# Reading the interface between a minibinder and an archaeal phosphatase domain

The target is an archaeal phosphotyrosine protein phosphatase I domain-containing protein, or one domain of it: MNVLFICNQNKNRSKLAEHLFQDKFNARSAGLYNGKPLSKKQLSWADVVVVMDEEQRNEVEKRFPQLSVQKRILSFDIPDVYNYDNPQLKACLELKAKKFACYLS

The starting binder has 76 residues: GKITYTNIQYEKDDDEYYVMSSEKKKSYGPQKEISKKQYNKLLKLAKKEGIEYEVEEDGDKYINFEVPSKKYKEVQ

A model of the two together, with the target as the first chain:
């Protein structure tokens, strides 16, 4: 299963998720407002898309209105308050992955 | 005046060019496929206005820039 994790900058939330879940999924990540924003190629590759809030879901759907209709998009609802190395971010990501496990398998 | 926030992309594998833009700072409108000629016009405009970010990865190119909306419309 190809899972694409998205946040605004692709530095903390989505980048850590990509690292943490390498063994469980084919995990990749992207940003929305960084220098290399989410591409059509990246979105096309994904079976499931995981955003970190509803504003990010709305932005993906706005940029790619037709392609995103074909994708299951989940929101983990994890705020942008954690650095990559913060143990709380890891704990939040693992908890949300368990909550949504039925959609990620 | 109003500012247009613009991202242009080149996708190497399919030899395709894209633009997305908006007058809203933290949002883009729908991504649109464009011709190479239009991409090069936008690239020239980006160089004149100042490139905010430029990244290349495996031949794929990504360029972000801000431009006065009047100038953006002139190259459409």
């Amino acid at each position: 299963m190809n899972v694409l994790f998205i946040c605004n900058q692709n530095k903390n939330r989505s980048k850590l998720a990509e690292h943490l879940f390498q063994d469980k999924f084919n995990a990749r990540s992207a940003g929305l407002y960084n220098g290399k924003p989410l591409s059509k190629k990246q979105l096309s590759w994904a079976d499931v898309v995981v955003v970190m809030d509803e504003e990010q879901r709305n932005e993906v759907e706005k940029r790619f209105p037709q392609l995103s209709v074909q994708k299951r998009i989940l929101s983990f609802d994890i705020p942008d308050v954690y650095n990559y190395d913060n143990p709380q971010l890891k704990a939040c990501l693992e908890l949300k992955a368990k909550k949504f496990a039925c959609y990620l398998s | 005046g109003k500012i247009t926030y613009t991202n242009i992309q080149y996708e190497k594998d399919d030899d395709e060019y894209y633009v997305m833009s908006s007058e809203k700072k933290k949002s883009y409108g729908p991504q649109k496929e464009i011709s190479k000629k239009q991409y090069n016009k936008l690239l020239k405009l980006a160089k004149k206005e100042g490139i905010e970010y430029e990244v290349e990865e495996d031949g794929d190119k990504y360029i972000n820039f801000e431009v006065p909306s009047k100038k953006y419309k002139e190259v459409q």

The target site includes a loop (Y33 and G35 through S39), helical residues K40, K41, E59, K62 and R63, and loop residues F64 and P65. All structures, and all gains or losses in binding, are computed rather than measured.

Edited residues always belong to the binder. The starting design is the first lead.

## 1. M20D/Q31V

M20, on strand 2, rests against target P37 and R63. Loop residue Q31 touches target F64 and shares a backbone hydrogen bond with R63. Does this variant improve binding?

Prediction: No, a large regression, with no reliable pose. Lost nonpolar packing is a plausible cause, but the edits cannot be separated.

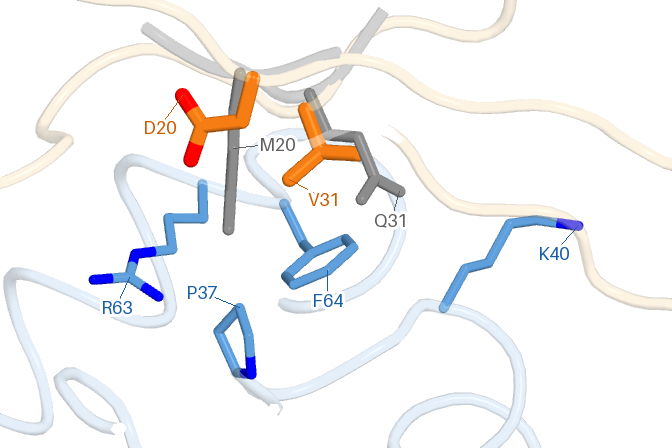
Q31V and M20D near target P37, K40, R63 and F64, with old side chains gray, new ones orange and target residues blue. Dashes in these pictures mark polar contacts in a single prediction; a bond that most other predictions lack is treated as absent in the text.

## 2. V55E/Y62L

V55, on strand 3, has no consistent target contact, while Y62, on strand 4, lies against target K36. Is this pair likely to make the binder stickier?

Prediction: No, likely less sticky, and its placement is uncertain. Leucine may cover the lysine less well than a ring does, though neither edit is isolated.

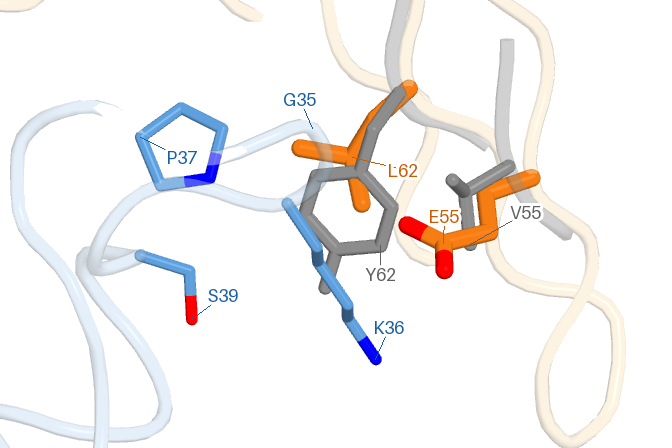
Y62L and V55E near target G35, K36, P37 and S39.

## 3. M20Y

Tyrosine replaces the methionine that contacts target P37 and R63. How does this variant bind compared with the current lead?

Prediction: More weakly, without a dependable pose. A flexible methionine may fit between proline and arginine where a rigid ring cannot.

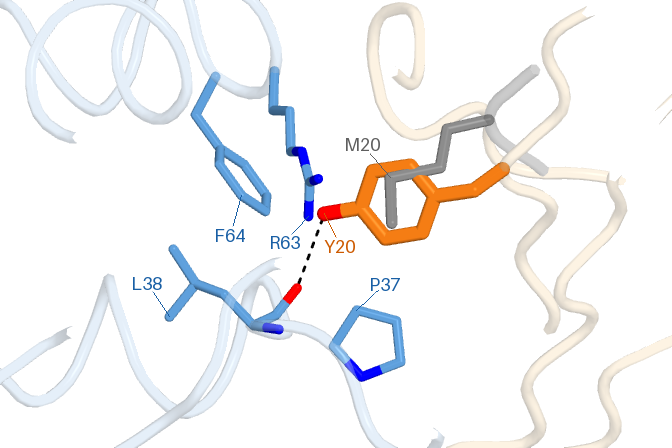
M20Y near target P37, L38, R63 and F64.

## 4. Q9G/S27E/P30E

Q9, on strand 1, grazes target P37, L38 and S39. In the binder's loop, S27 hydrogen-bonds to target E59 and K62, and P30 brushes K62, R63 and P65. Is the variant a stronger binder, a weaker binder or unchanged?

Prediction: A much weaker binder, with no trustworthy pose. Removing the glutamine side chain, placing an acid near target E59 or loosening the loop could each contribute.

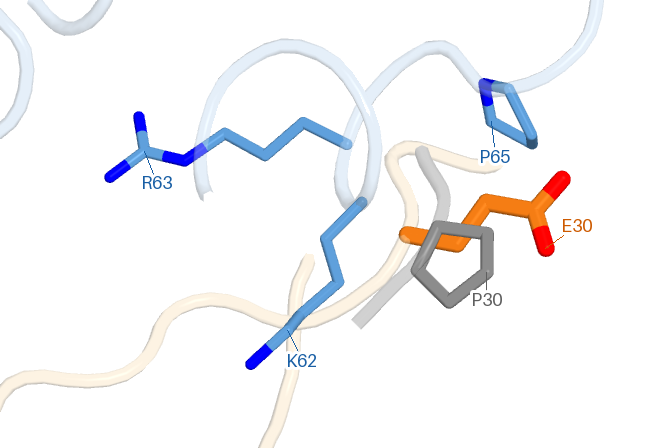
P30E near target K62, R63 and P65.

## 5. Q31F

Phenylalanine replaces the glutamine that touches target F64 and pairs with the backbone of R63. Does binding survive intact?

Prediction: Yes, and it improves, so Q31F enters the current lead. F31 keeps both contacts and adds target K40. Its ring probably suits the neighboring aromatic ring and the lysine's hydrocarbon stem. Elsewhere, binder Q9 now hydrogen-bonds to the backbone of target P37 and rests on S39, while binder E11 bonds to the backbone of K41.

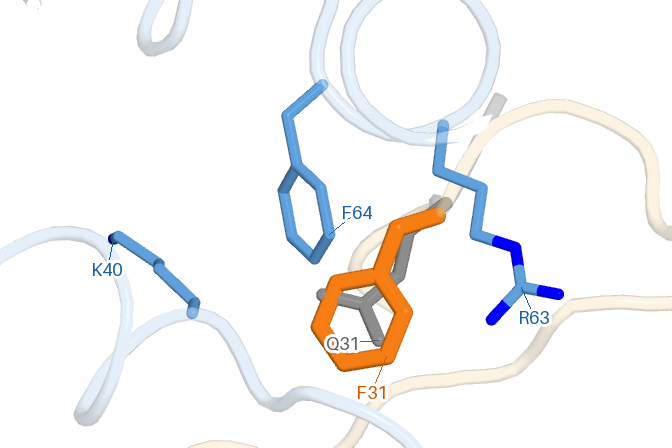
Q31F near target K40, R63 and F64.

## 6. N7F/M20D/D60W

N7, on strand 1, contacts target P37, and M20 contacts P37 and R63. D60, on strand 4, forms a salt bridge with target K41. Is this variant an improvement?

Prediction: No, a large regression, and no clear pose emerges. D60W removes a charge partner for K41, and M20D has now appeared in two poor variants, but no single edit can be blamed.

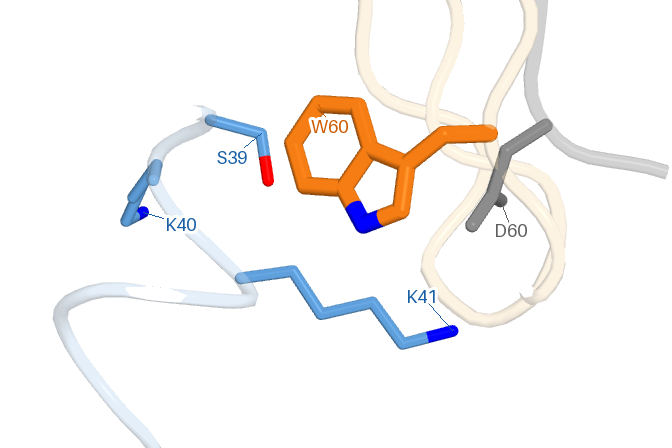
D60W near target S39, K40 and K41, with the variant overlaid on the earlier design's pose.

## 7. Q9M

Q9 hydrogen-bonds to the backbone of target P37 and lies against S39. Is methionine here likely to make the binder stickier?

Prediction: No, likely far less sticky, with no reliable pose. Methionine is similar in size but cannot donate a side-chain hydrogen bond, which suggests that the amide matters.

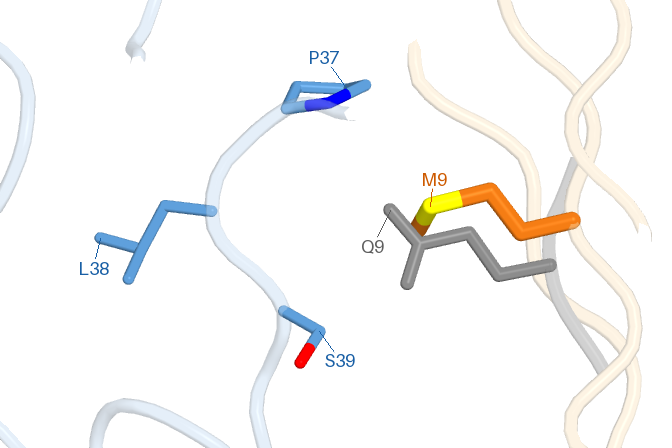
Q9M near target P37, L38 and S39.

## 8. E54I

E54, on strand 3, makes no lasting contact with the target. How does the isoleucine variant bind compared with the current lead?

Prediction: More tightly, and E54I is kept. I54 makes no lasting contact either, so contacts do not explain the gain. Isoleucine favors β-strands and may steady the fold.

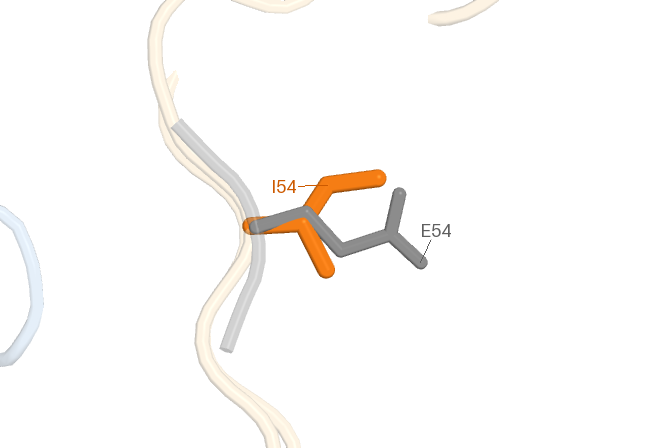
E54I, with no target residue close enough to be drawn.

## 9. I51A/V55E

Loop residue I51 has no regular target contact. In the current lead, V55 rests against target G35 and K36. Stronger binder, weaker binder or no change?

Prediction: Stronger binder, and both edits carry forward. Neither new residue holds a contact, but their neighbors trade roles. Binder I54 now meets target G35 in place of Y53, and binder E56 lies against K36, taking over the salt bridge from E57. Strand 3 may have settled into a better fit, though the credit cannot be divided. V55E is evidently tolerable here, which casts suspicion on Y62L in variant 2.

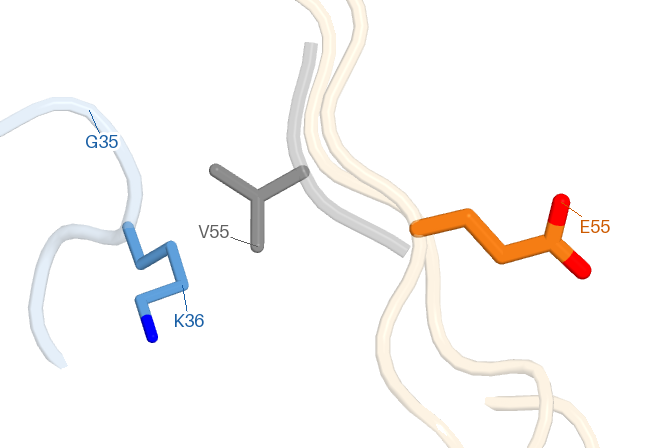
V55E near target G35 and K36.

## 10. Q9S

Serine replaces the glutamine that reaches the backbone of target P37 and touches S39. Does binding survive intact?

Prediction: No, it weakens sharply. S9 keeps no consistent target contact. Serine can donate a hydrogen bond but is probably too short, so polarity alone seems insufficient.

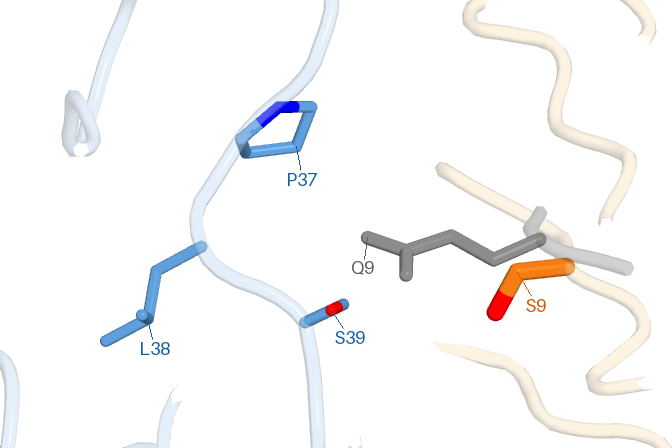
Q9S near target P37, L38 and S39.

## 11. E11H/Y62E/N64F

E11, on strand 1, lies against target K41 and hydrogen-bonds to its backbone. On strand 4, Y62 contacts target K36 and P37, and N64 bonds to the backbone of G35. Does this variant improve binding?

Prediction: No, a large regression, leaving the pose uncertain. Each edit replaces a side chain that grips the target, so the losses may add up, but their shares are unknown.

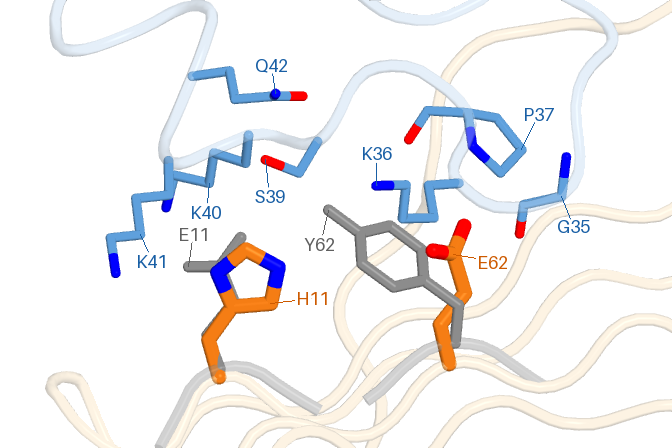
Y62E and E11H near target G35, K36, P37, S39, K40, K41 and Q42, with the variant overlaid on the earlier design's pose.

## 12. K26G/K47E/E56D

Loop residue K26 hydrogen-bonds to target Y33 through its own backbone. K47, in the binder's helix, has no persistent target contact. E56, on strand 3, rests on target K36 and forms a salt bridge with it. Is this set likely to make the binder stickier?

Prediction: Yes, likely stickier, and all three edits join the current lead. G26 keeps the backbone bond, E47 has no persistent contact, and D56 only skims K36. The contacts do not account for the gain. A more negative binder may suit this lysine-rich site, but no edit is isolated.

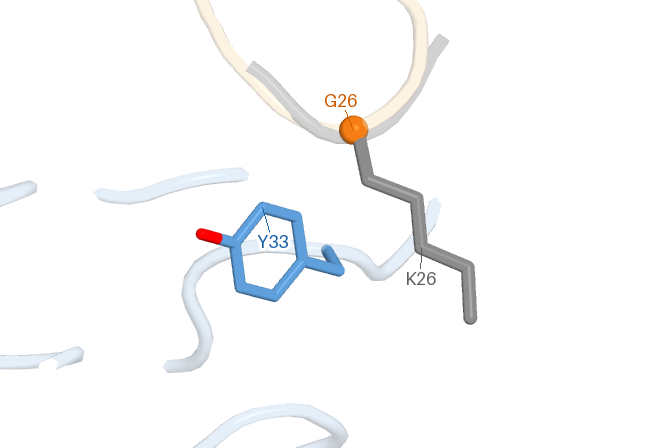
K26G near target Y33.

## 13. Y62D

Aspartate replaces the tyrosine lying against target K36. How does this variant bind compared with the current lead?

Prediction: Far more weakly, with no dependable pose. Although an acid could pair with lysine, this position seems to need a broad ring against the lysine's stem. That reading also fits the variants containing Y62L and Y62E.

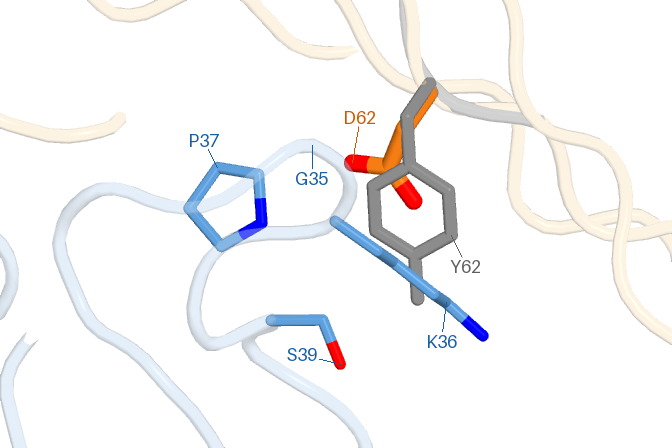
Y62D near target G35, K36, P37 and S39.

## 14. D60E

D60 forms a salt bridge with target K41, and glutamate keeps the charge while adding one methylene. Stronger binder, weaker binder or no change?

Prediction: A much weaker binder. E60 hardly reaches K41, and binder D58 loses its salt bridge to that lysine too. The longer side chain probably disturbs a closely fitted cluster of acids.

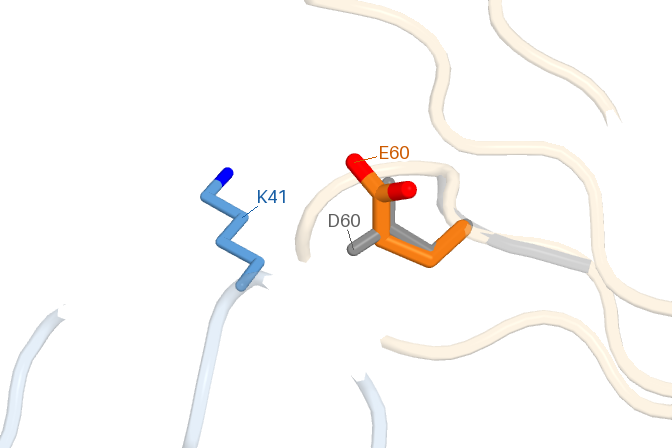
D60E near target K41.

## 15. Q9R

Arginine replaces the glutamine that bonds to the backbone of target P37 and rests on S39. Does binding survive intact?

Prediction: No, it weakens greatly, and the pose is unreliable. Arginine can donate hydrogen bonds, but it is longer and brings positive charge toward a positive site. Together with methionine and serine, it points to a need for a neutral donor of glutamine's length.

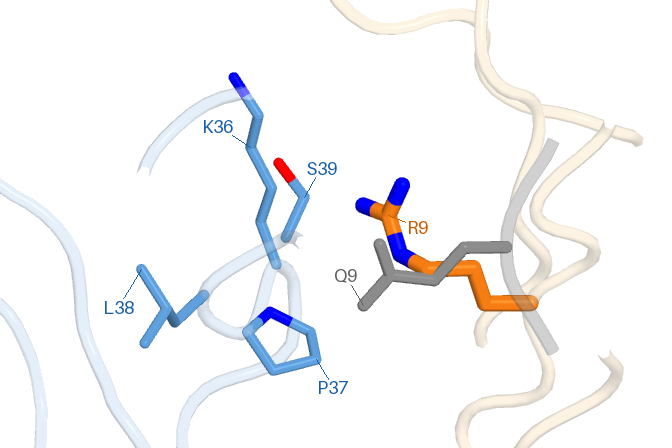
Q9R near target K36, P37, L38 and S39.

## 16. S27D

Loop residue S27 hydrogen-bonds to target E59 and K62. Does aspartate here improve binding?

Prediction: No, binding is about the same, and the current lead keeps S27. D27 forms a salt bridge with target K62 but sits near the like-charged E59. Binder E16 gains a salt bridge with target K40, F31 shifts its packing from K40 to R63, and Y28 loses its contacts with E59 and R63. The gains and losses appear to cancel.

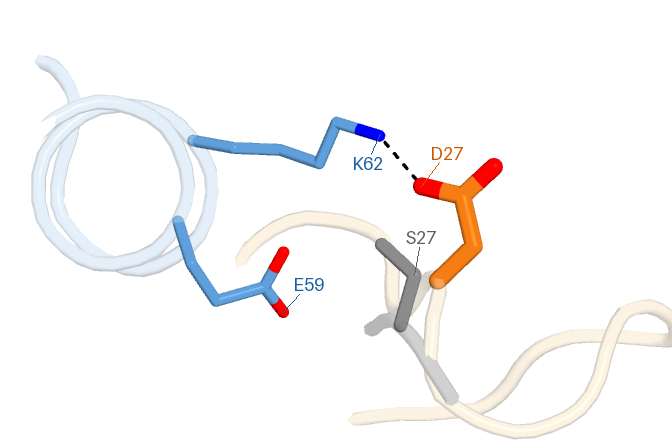
S27D near target E59 and K62.

## What this target wants from a binder

The best design is variant 12, which carries K26G/Q31F/K47E/I51A/E54I/V55E/E56D. It is predicted to bind far better than the starting design, with a confidently modelled interface.

Its sequence is: GKITYTNIQYEKDDDEYYVMSSEKKGSYGPFKEISKKQYNKLLKLAEKEGAEYIEDEDGDKYINFEVPSKKYKEVQ

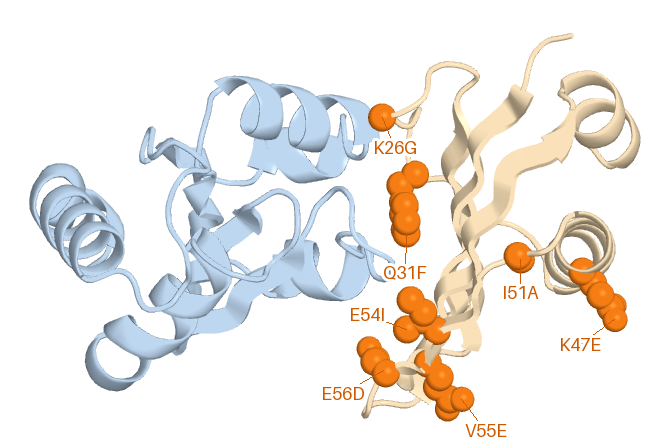
The final complex, with the target pale blue, the binder pale orange and side chains that differ from the start shown as orange spheres.

Along the target's G35 to S39 loop, the predictions favor polar side chains that reach the backbone: binder Q9 for P37, and N64 for G35. Glutamine at 9 outperforms every replacement tried.

They also favor packing against nonpolar surfaces, including the stems of charged residues. Binder F31 meets target K40 and F64, Y62 covers K36, and flexible M20 fits against P37 and R63. Binder N7, Y18 and I54 add contacts with P37, K40 and G35/K36, respectively.

Target K41 is served by binder acids E11, D13, D58 and D60, with aspartate preferred to glutamate at 60. The binder loop from 26 to 31 supplies backbone hydrogen bonds to target Y33, E59 and R63, while position 27 accepts serine or aspartate.

The predictions argue against changing Q9, putting tyrosine at 20, lengthening D60 or trading the Y62 ring for an acid. Negative charge may help against this positive site, but it does not appear to replace a close fit.